Q: How does a helical binder get a grip on a surface where aromatic and aliphatic side chains lie among charged ones?

A: It has to cover the nonpolar parts while leaving nearby polar groups a partner or access to water. That is the problem on the strands and loops of this site on GldH, a gliding motility lipoprotein from Marivirga. Every structure and outcome here is computed, and none rests on measured affinity.

Q: The target sequence is MKQYLNSLFLLFLAFVAFSCTENRYYEENIDFSDRIWQMNETASFTFNIDDDSSYYELYLNLRNDVQYPYRNIYVHYTLQDSTDRELEKELQNIQLFDPKTGEPFGSGVSSIYSHQVLLKDSVLFPREGRYTIALKQYMRTDSLQGVYSVGLRIDKQSSSVNP

The starting design, a 91-residue minibinder, is GFEELMEEIVEILEENAEDSEEEVTEEEFLMKLFLLQMAVLEIGKKVKSMSEDELEQEIFNRVMAVPGIKDEYAKRIFWAILSYFRELRRQ

Folding the sequences together gives this model.
């Protein structure tokens, strides 16, 4: 058996093993008809937490086109538990383009950009159960042009049981 | 300036009251206005030592703490106050 074939196979297996590591716990996206995110349109994401001893990372997904007129997006974020009690309410200011160079942080083909931006790091939920995150655009316009979709991705991190 | 900001906030609160299904009493209106005026004055005392992110969060928290303002009007008030402090910090 040729030495180079065995080495190439082992490199492939190592690459596949690293590529198969996935922390994605939840991911959903909401499309906006007409590519407009209205100020009264709440993007709501409901998910279940089955391990309240682990930390989670929350990411915003955004797809916009070149007609999106801003370099950032303000997002109103709320978190509710299964009794619809509000646990958190925050304003998030998310940079879509490097303010110094003007280059996009997201990736895109032609006129459409996809962004996946950290919203919150190391979130610990108070109990197992159902939660809802609601996002609203908080730009200085009622009708935010050039937004195709907004989404939520949640990654599960390591356990917090042994601090 | 400050007077122009407070006039703009009054206009927004008047629109909020007109858009409300429940009658907004004069006392309720004046309480909202007082809370927002105090927020602007208190933020003004420390704005020069705040980062942009801190300023944005503080304004947001103070506006959200005022009961009875519908989301669209709360957003307009947030932007009015933020624009005021951005201009103030440039001077």
């Amino acid at each position: 058996m040729k030495q180079y074939l065995n080495s190439l196979f082992l490199l492939f297996l190592a690459f596949v093993a690293f590529s198969c590591t996935e922390n994605r716990y939840y991911e959903e996206n909401i499309d906006f008809s007409d590519r407009i995110w209205q100020m009264n349109e709440t993007a709501s994401f409901t998910f279940n937490i089955d391990d309240d001893s682990s930390y989670y990372e929350l990411y915003l997904n955004l797809r916009n086109d070149v007609q999106y007129p801003y370099r950032n997006i303000y997002v109103h974020y709320t978190l509710q538990d299964s009794t619809d009690r509000e646990l958190e309410k925050e304003l998030q200011n998310i940079q879509l383009f490097d303010p110094k160079t003007g280059e996009p942080f997201g990736s895109g083909v032609s006129s459409i950009y996809s962004h996946q931006v950290l919203l919150k790091d190391s979130v610990l939920f108070p109990r197992e159960g159902r939660y809802t995150i609601a996002l609203k655009q908080y730009m200085r316009t009622d009708s935010l042009q050039g937004v195709y979709s907004v989404g939520l991705r949640i990654d599960k991190q390591s356990s917090s049981v042994n601090p | 300036g400050f007077e122009e900001l407070m006039e703009e906030i009054v206009e927004i609160l008047e629109e909020n009251a007109e858009d409300s299904e429940e009658e907004v009493t004069e006392e309720e209106f004046l309480m909202k206005l007082f809370l927002l005026q105090m927020a602007v004055l208190e933020i003004g005392k420390k704005v020069k030592s705040m980062s942009e992110d801190e300023l944005e969060q503080e304004i947001f928290n103070r506006v959200m703490a005022v009961p009875g303002i519908k989301d669209e009007y709360a957003k307009r008030i947030f932007w009015a106050i933020l624009s005021y402090f951005r201009e103030l910090r440039r001077q």

What happens with Asp71Trp and Ser83Asp, both in the binder's helix 4?

A: Asp71 starts with a salt bridge to the target's Lys136, and Ser83 with a hydrogen bond to its Arg140. The variant underperforms in silico. Trp71 rests against target Met39 and Lys136, and Asp83 pairs with Arg140. However, the binder's Arg86 now lies near that same positive charge, and its Lys75 loses a hydrogen bond to the backbone of target Thr141. These costs may outweigh the gains, so the starting design remains the current lead.

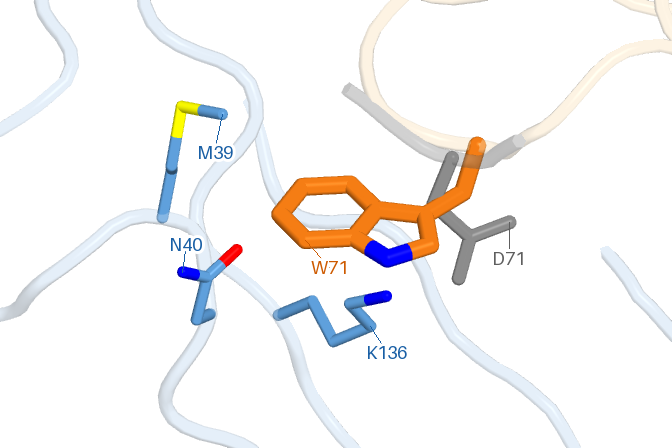
Asp71Trp beside target Met39, Asn40 and Lys136, with the old side chain gray, the new one orange and target residues blue. In every panel, a dashed line is a polar contact in that particular model; some don't hold up in repeat predictions, and the text doesn't count them.

Q: What about Phe60Trp with Leu82Met?

A: Phe60, in helix 3, nestles among the target's His76, Lys89, Glu90, Leu91 and Tyr138, while Leu82, in helix 4, only grazes target Tyr74. The pair is predicted to be very harmful and is dropped. No reliable bound arrangement emerges, so new contacts cannot be read. Tryptophan may be too bulky here, though the methionine could contribute.

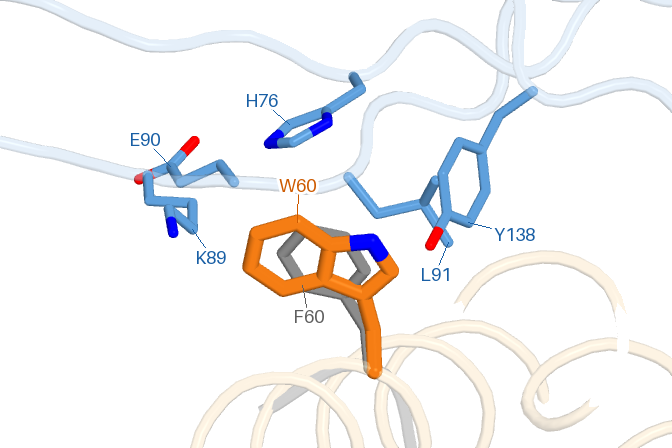
Phe60Trp near target His76, Lys89, Glu90, Leu91 and Tyr138, with the variant laid onto the earlier design's pose.

Q: And Met64Glu together with Asp71Trp?

A: Met64, in helix 3, lies against target Lys89, and Asp71 has its salt bridge to Lys136. The modelled interface improves, making this the current lead. Glu64 keeps the packing on Lys89 and adds a salt bridge, while Trp71 covers target Lys136 and Tyr138. Lysine offers both a hydrocarbon stem and a charged tip, and glutamate can plausibly use both. Neither edit is tested alone, so the credit is shared.

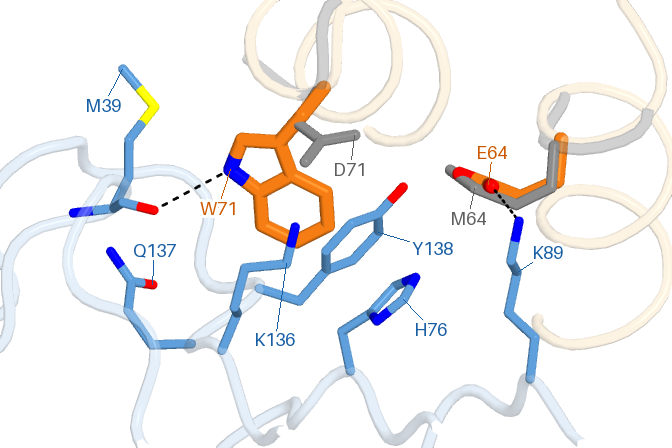
Asp71Trp and Met64Glu with target Met39, His76, Lys89, Lys136, Gln137 and Tyr138.

Q: How does Trp71Thr fare?

A: The tryptophan leans on the target's Lys136 and Tyr138. Replacing it is predicted to be harmless, with no real gain either, and Trp71 stays. Threonine reaches only Lys136, which suggests that the large ring's extra contact is worth little as it sits.

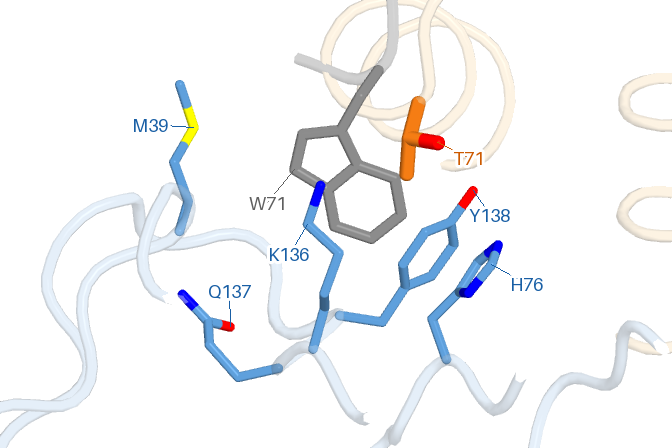
Trp71Thr among target Met39, His76, Lys136, Gln137 and Tyr138.

Q: What does Asp53Ser do in helix 3?

A: Asp53 just brushes the target's Asn93. The serine variant comes out ahead in the prediction and is carried forward. Ser53 makes no lasting contact with the target, so the contacts do not explain the gain.

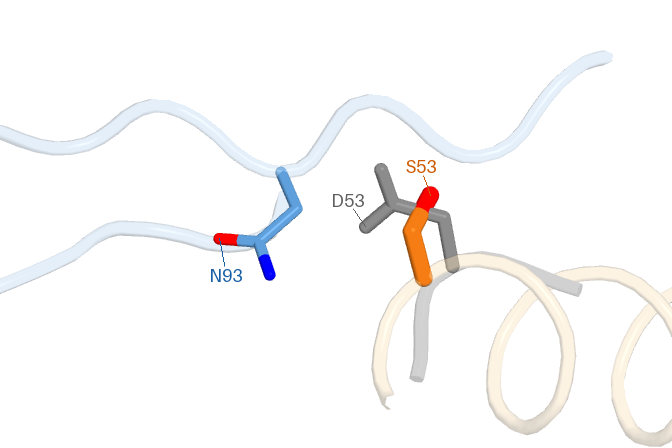
Asp53Ser beside target Asn93.

Q: Suppose Glu56Asp, Phe60Ile and Ser83Val are combined?

A: Glu56, in helix 3, hydrogen-bonds to target Tyr74 and Asn93 and lies against the tyrosine. Phe60 fills its patch around Leu91, and Ser83 bonds to Arg140. Together the edits are expected to hurt, and none is kept.

Asp56 preserves the glutamate's contacts, but Ile60 reaches only Leu91 and Tyr138, and Val83 hardly meets Arg140. Binder Glu64 gains a hydrogen bond to target His76, and binder Leu82 settles against Tyr74. Those additions apparently cannot offset the thinner packing at 60 and the missing bond at 83.

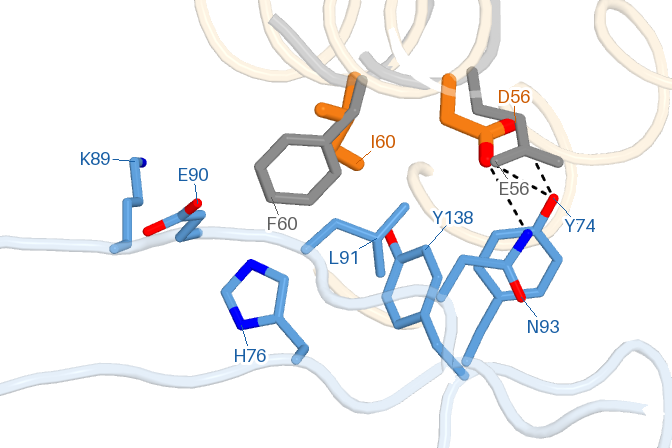
Phe60Ile and Glu56Asp with target Tyr74, His76, Lys89, Glu90, Leu91, Asn93 and Tyr138.

Q: What follows from Glu64Leu and Arg86Ile?

A: Glu64 has its packing and salt bridge with target Lys89, and Arg86, in helix 4, hydrogen-bonds to target Tyr74. The modelled interface deteriorates sharply, so both originals stay. Leu64 still touches Lys89 but cannot pair with its charge, and Ile86 has no stable contact. Losing these polar links is the likely cause, though their separate shares are unknown.

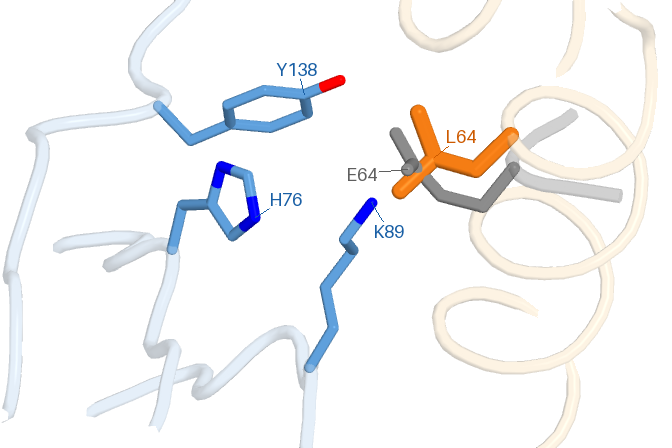
Glu64Leu near target His76, Lys89 and Tyr138.

Q: What about Gln57Asn, in helix 3?

A: Gln57 hydrogen-bonds to the backbone of target Leu91. The prediction is essentially unchanged, and the current lead keeps glutamine. The shorter asparagine only skims Leu91, suggesting that the bond contributes little, perhaps because water can take its place.

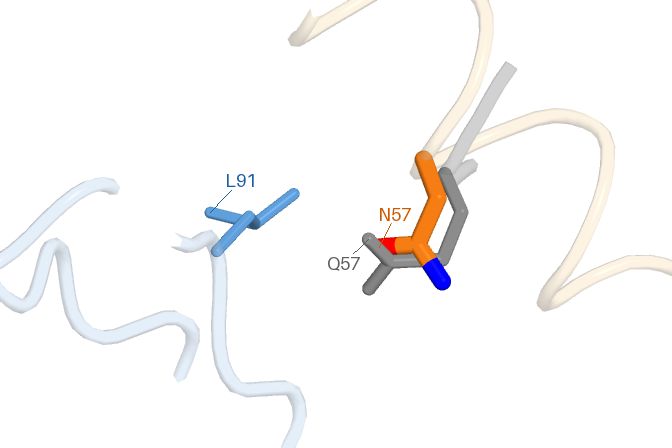
Gln57Asn beside target Leu91.

Q: How do Ala39Leu, Ala74Lys and Ser83Asp behave together?

A: The binder's Ala39, in helix 2, has no regular contact with the target. Its Ala74, in helix 4, grazes target Tyr138, and Ser83 bonds to Arg140. This variant outperforms the current lead in silico, and all three edits carry forward.

Leu39 remains off the interface and Lys74 still only grazes Tyr138. Asp83 forms a salt bridge with Arg140, again with binder Arg86 close to that arginine. The bridge is the visible gain, but Ser83Asp also appears in the first variant, which falls behind. Its value may depend on context, or the other edits may act through the binder's own fold.

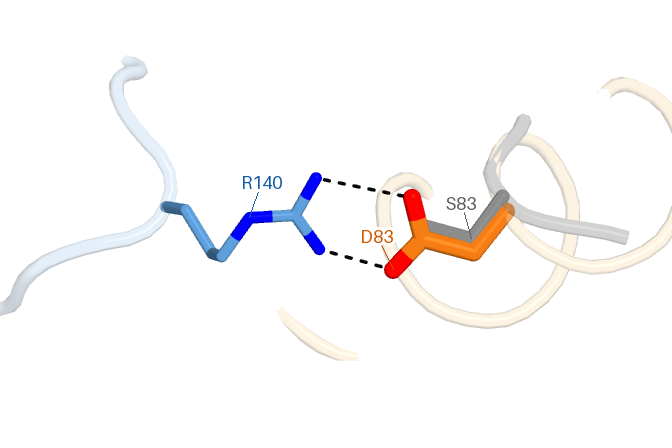
Ser83Asp beside target Arg140.

Q: And Gln57Ile?

A: The glutamine still has its bond to the backbone of target Leu91. The swap is predicted to be neutral and is not adopted. Isoleucine makes no persistent target contact, which, like the asparagine result, suggests that this bond is dispensable.

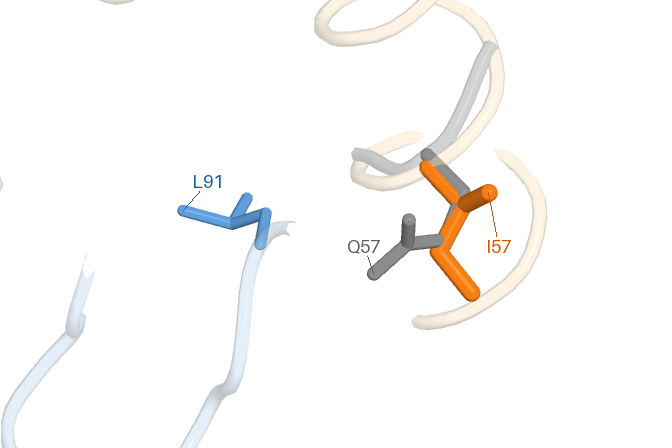
Gln57Ile beside target Leu91.

Q: What comes of Phe60Lys, Trp71Tyr and Glu72Val?

A: Phe60 occupies its patch around target Leu91. Trp71 now contacts target Met39 as well as Lys136 and Tyr138, and Glu72, in helix 4, also rests on Met39. The variant comes out far behind in the prediction and is discarded. It has no dependable placement on the target. Putting a positive charge in a partly nonpolar patch beside Lys89 is a plausible cause, but the other edits cannot be cleared.

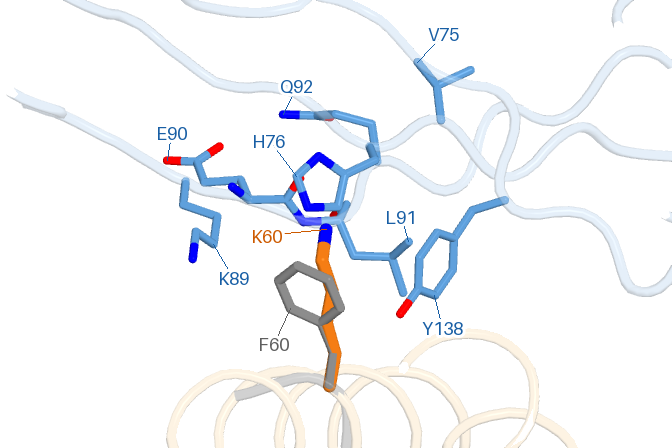
Phe60Lys near target Val75, His76, Lys89, Glu90, Leu91, Gln92 and Tyr138, with the variant laid onto the earlier design's pose.

Q: What about Trp71Phe alone?

A: Trp71 sits against the target's Met39, Lys136 and Tyr138. The edit is predicted to be helpful and joins the current lead. Phe71 keeps those neighbours and also reaches target His76, even though binder Glu72 ends up near the like charge of target Asp142. Since threonine roughly matches tryptophan, fit probably matters more than bulk, with the smaller ring seating better.

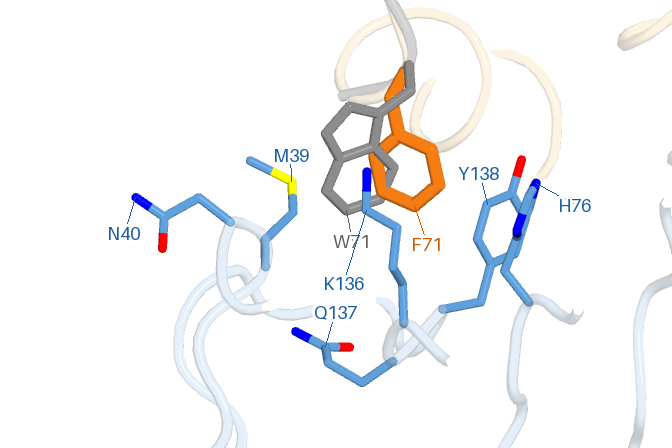
Trp71Phe among target Met39, Asn40, His76, Lys136, Gln137 and Tyr138.

Q: And Phe71Gly?

A: Phe71 contacts target Met39, His76, Lys136 and Tyr138. Glycine is expected to hurt, so phenylalanine stays. Position 71 loses its hold on the target, and binder Lys75 no longer packs against Met39. Glu72 is no longer close to Asp142, but that relief seems too small to repay the lost packing. Glycine may also loosen the helix.

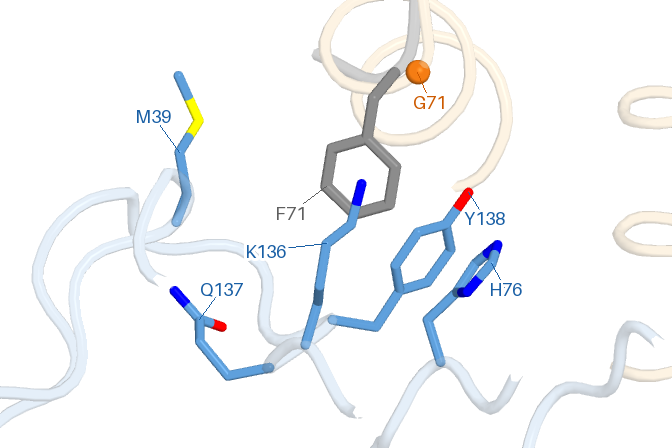
Phe71Gly with target Met39, His76, Lys136, Gln137 and Tyr138.

Q: What happens with Trp79Phe, in helix 4?

A: Trp79 lies against the target's Tyr74, Met139 and Arg140 and hydrogen-bonds to the backbone of Tyr138. The variant performs about equally in silico, and tryptophan is retained. Phe79 packs against all these residues but cannot form the hydrogen bond, and binder Lys75 loses its bond to the Thr141 backbone. Aromatic coverage seems to matter more here than those bonds.

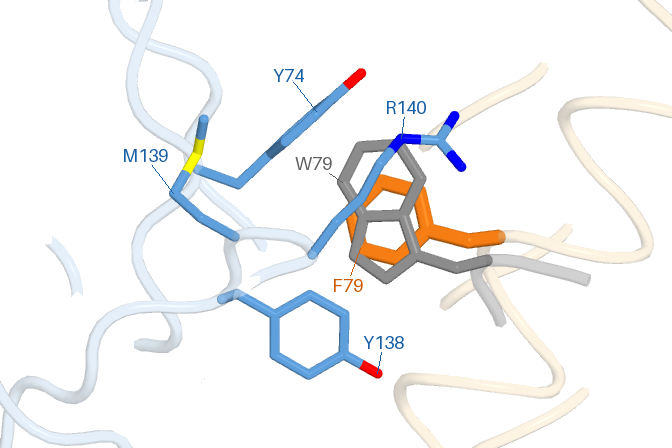
Trp79Phe among target Tyr74, Tyr138, Met139 and Arg140.

Q: What about Glu56Tyr, Phe60Trp and Phe78Tyr?

A: Glu56 bonds to target Tyr74 and Asn93. Phe60 and helix 4's Phe78 both press on target Leu91 and Tyr138, with Phe60 also reaching His76, Lys89 and Glu90. The set is predicted to be severely harmful and is not kept. No trustworthy complex results. Each edit enlarges a contacting side chain, so crowding is plausible, and the earlier Phe60Trp variant fares similarly.

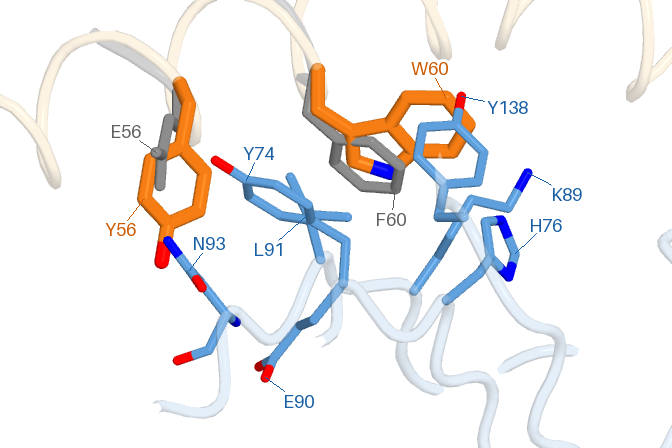
Glu56Tyr and Phe60Trp near target Tyr74, His76, Lys89, Glu90, Leu91, Asn93 and Tyr138, with the variant laid onto the earlier design's pose.

Q: Which design is best overall?

A: The one carrying Ala39Leu, Asp53Ser, Met64Glu, Asp71Phe, Ala74Lys and Ser83Asp. It comes out far ahead of the start in the prediction, with a confidently modelled interface.

Its sequence is GFEELMEEIVEILEENAEDSEEEVTEEEFLMKLFLLQMLVLEIGKKVKSMSESELEQEIFNRVEAVPGIKFEYKKRIFWAILDYFRELRRQ

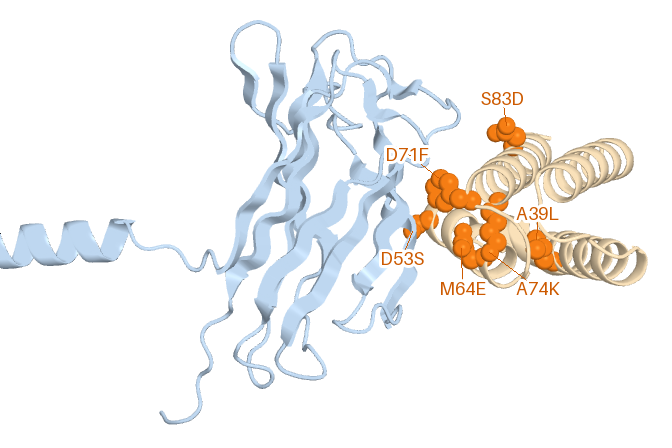
The whole final complex, with the target pale blue, the binder pale orange and side chains that differ from the start as orange spheres.

Q: What does this target want from a binder?

A: The predictions favor an aromatic core on helices 3 and 4. Binder Phe60 and Phe78 cover target Leu91 and Tyr138, and Phe71 fits among Met39, His76, Lys136 and Tyr138. At 79, either tryptophan or phenylalanine serves against Tyr74, Met139 and Arg140.

Around that core, the favored design places Glu64 opposite target Lys89 and Asp83 opposite Arg140, though both arrive with other edits. Binder Glu56 and Arg86 hydrogen-bond to Tyr74, and Lys75 to the backbone of Met139 and Thr141. Position 57 is tolerant, and serine is preferred to aspartate at 53 for reasons the contacts leave open.

The predictions argue against glycine at 71 and against making 64 and 86 nonpolar together. They also discourage replacing Phe60: every variant that does so falls behind, although each carries other edits too.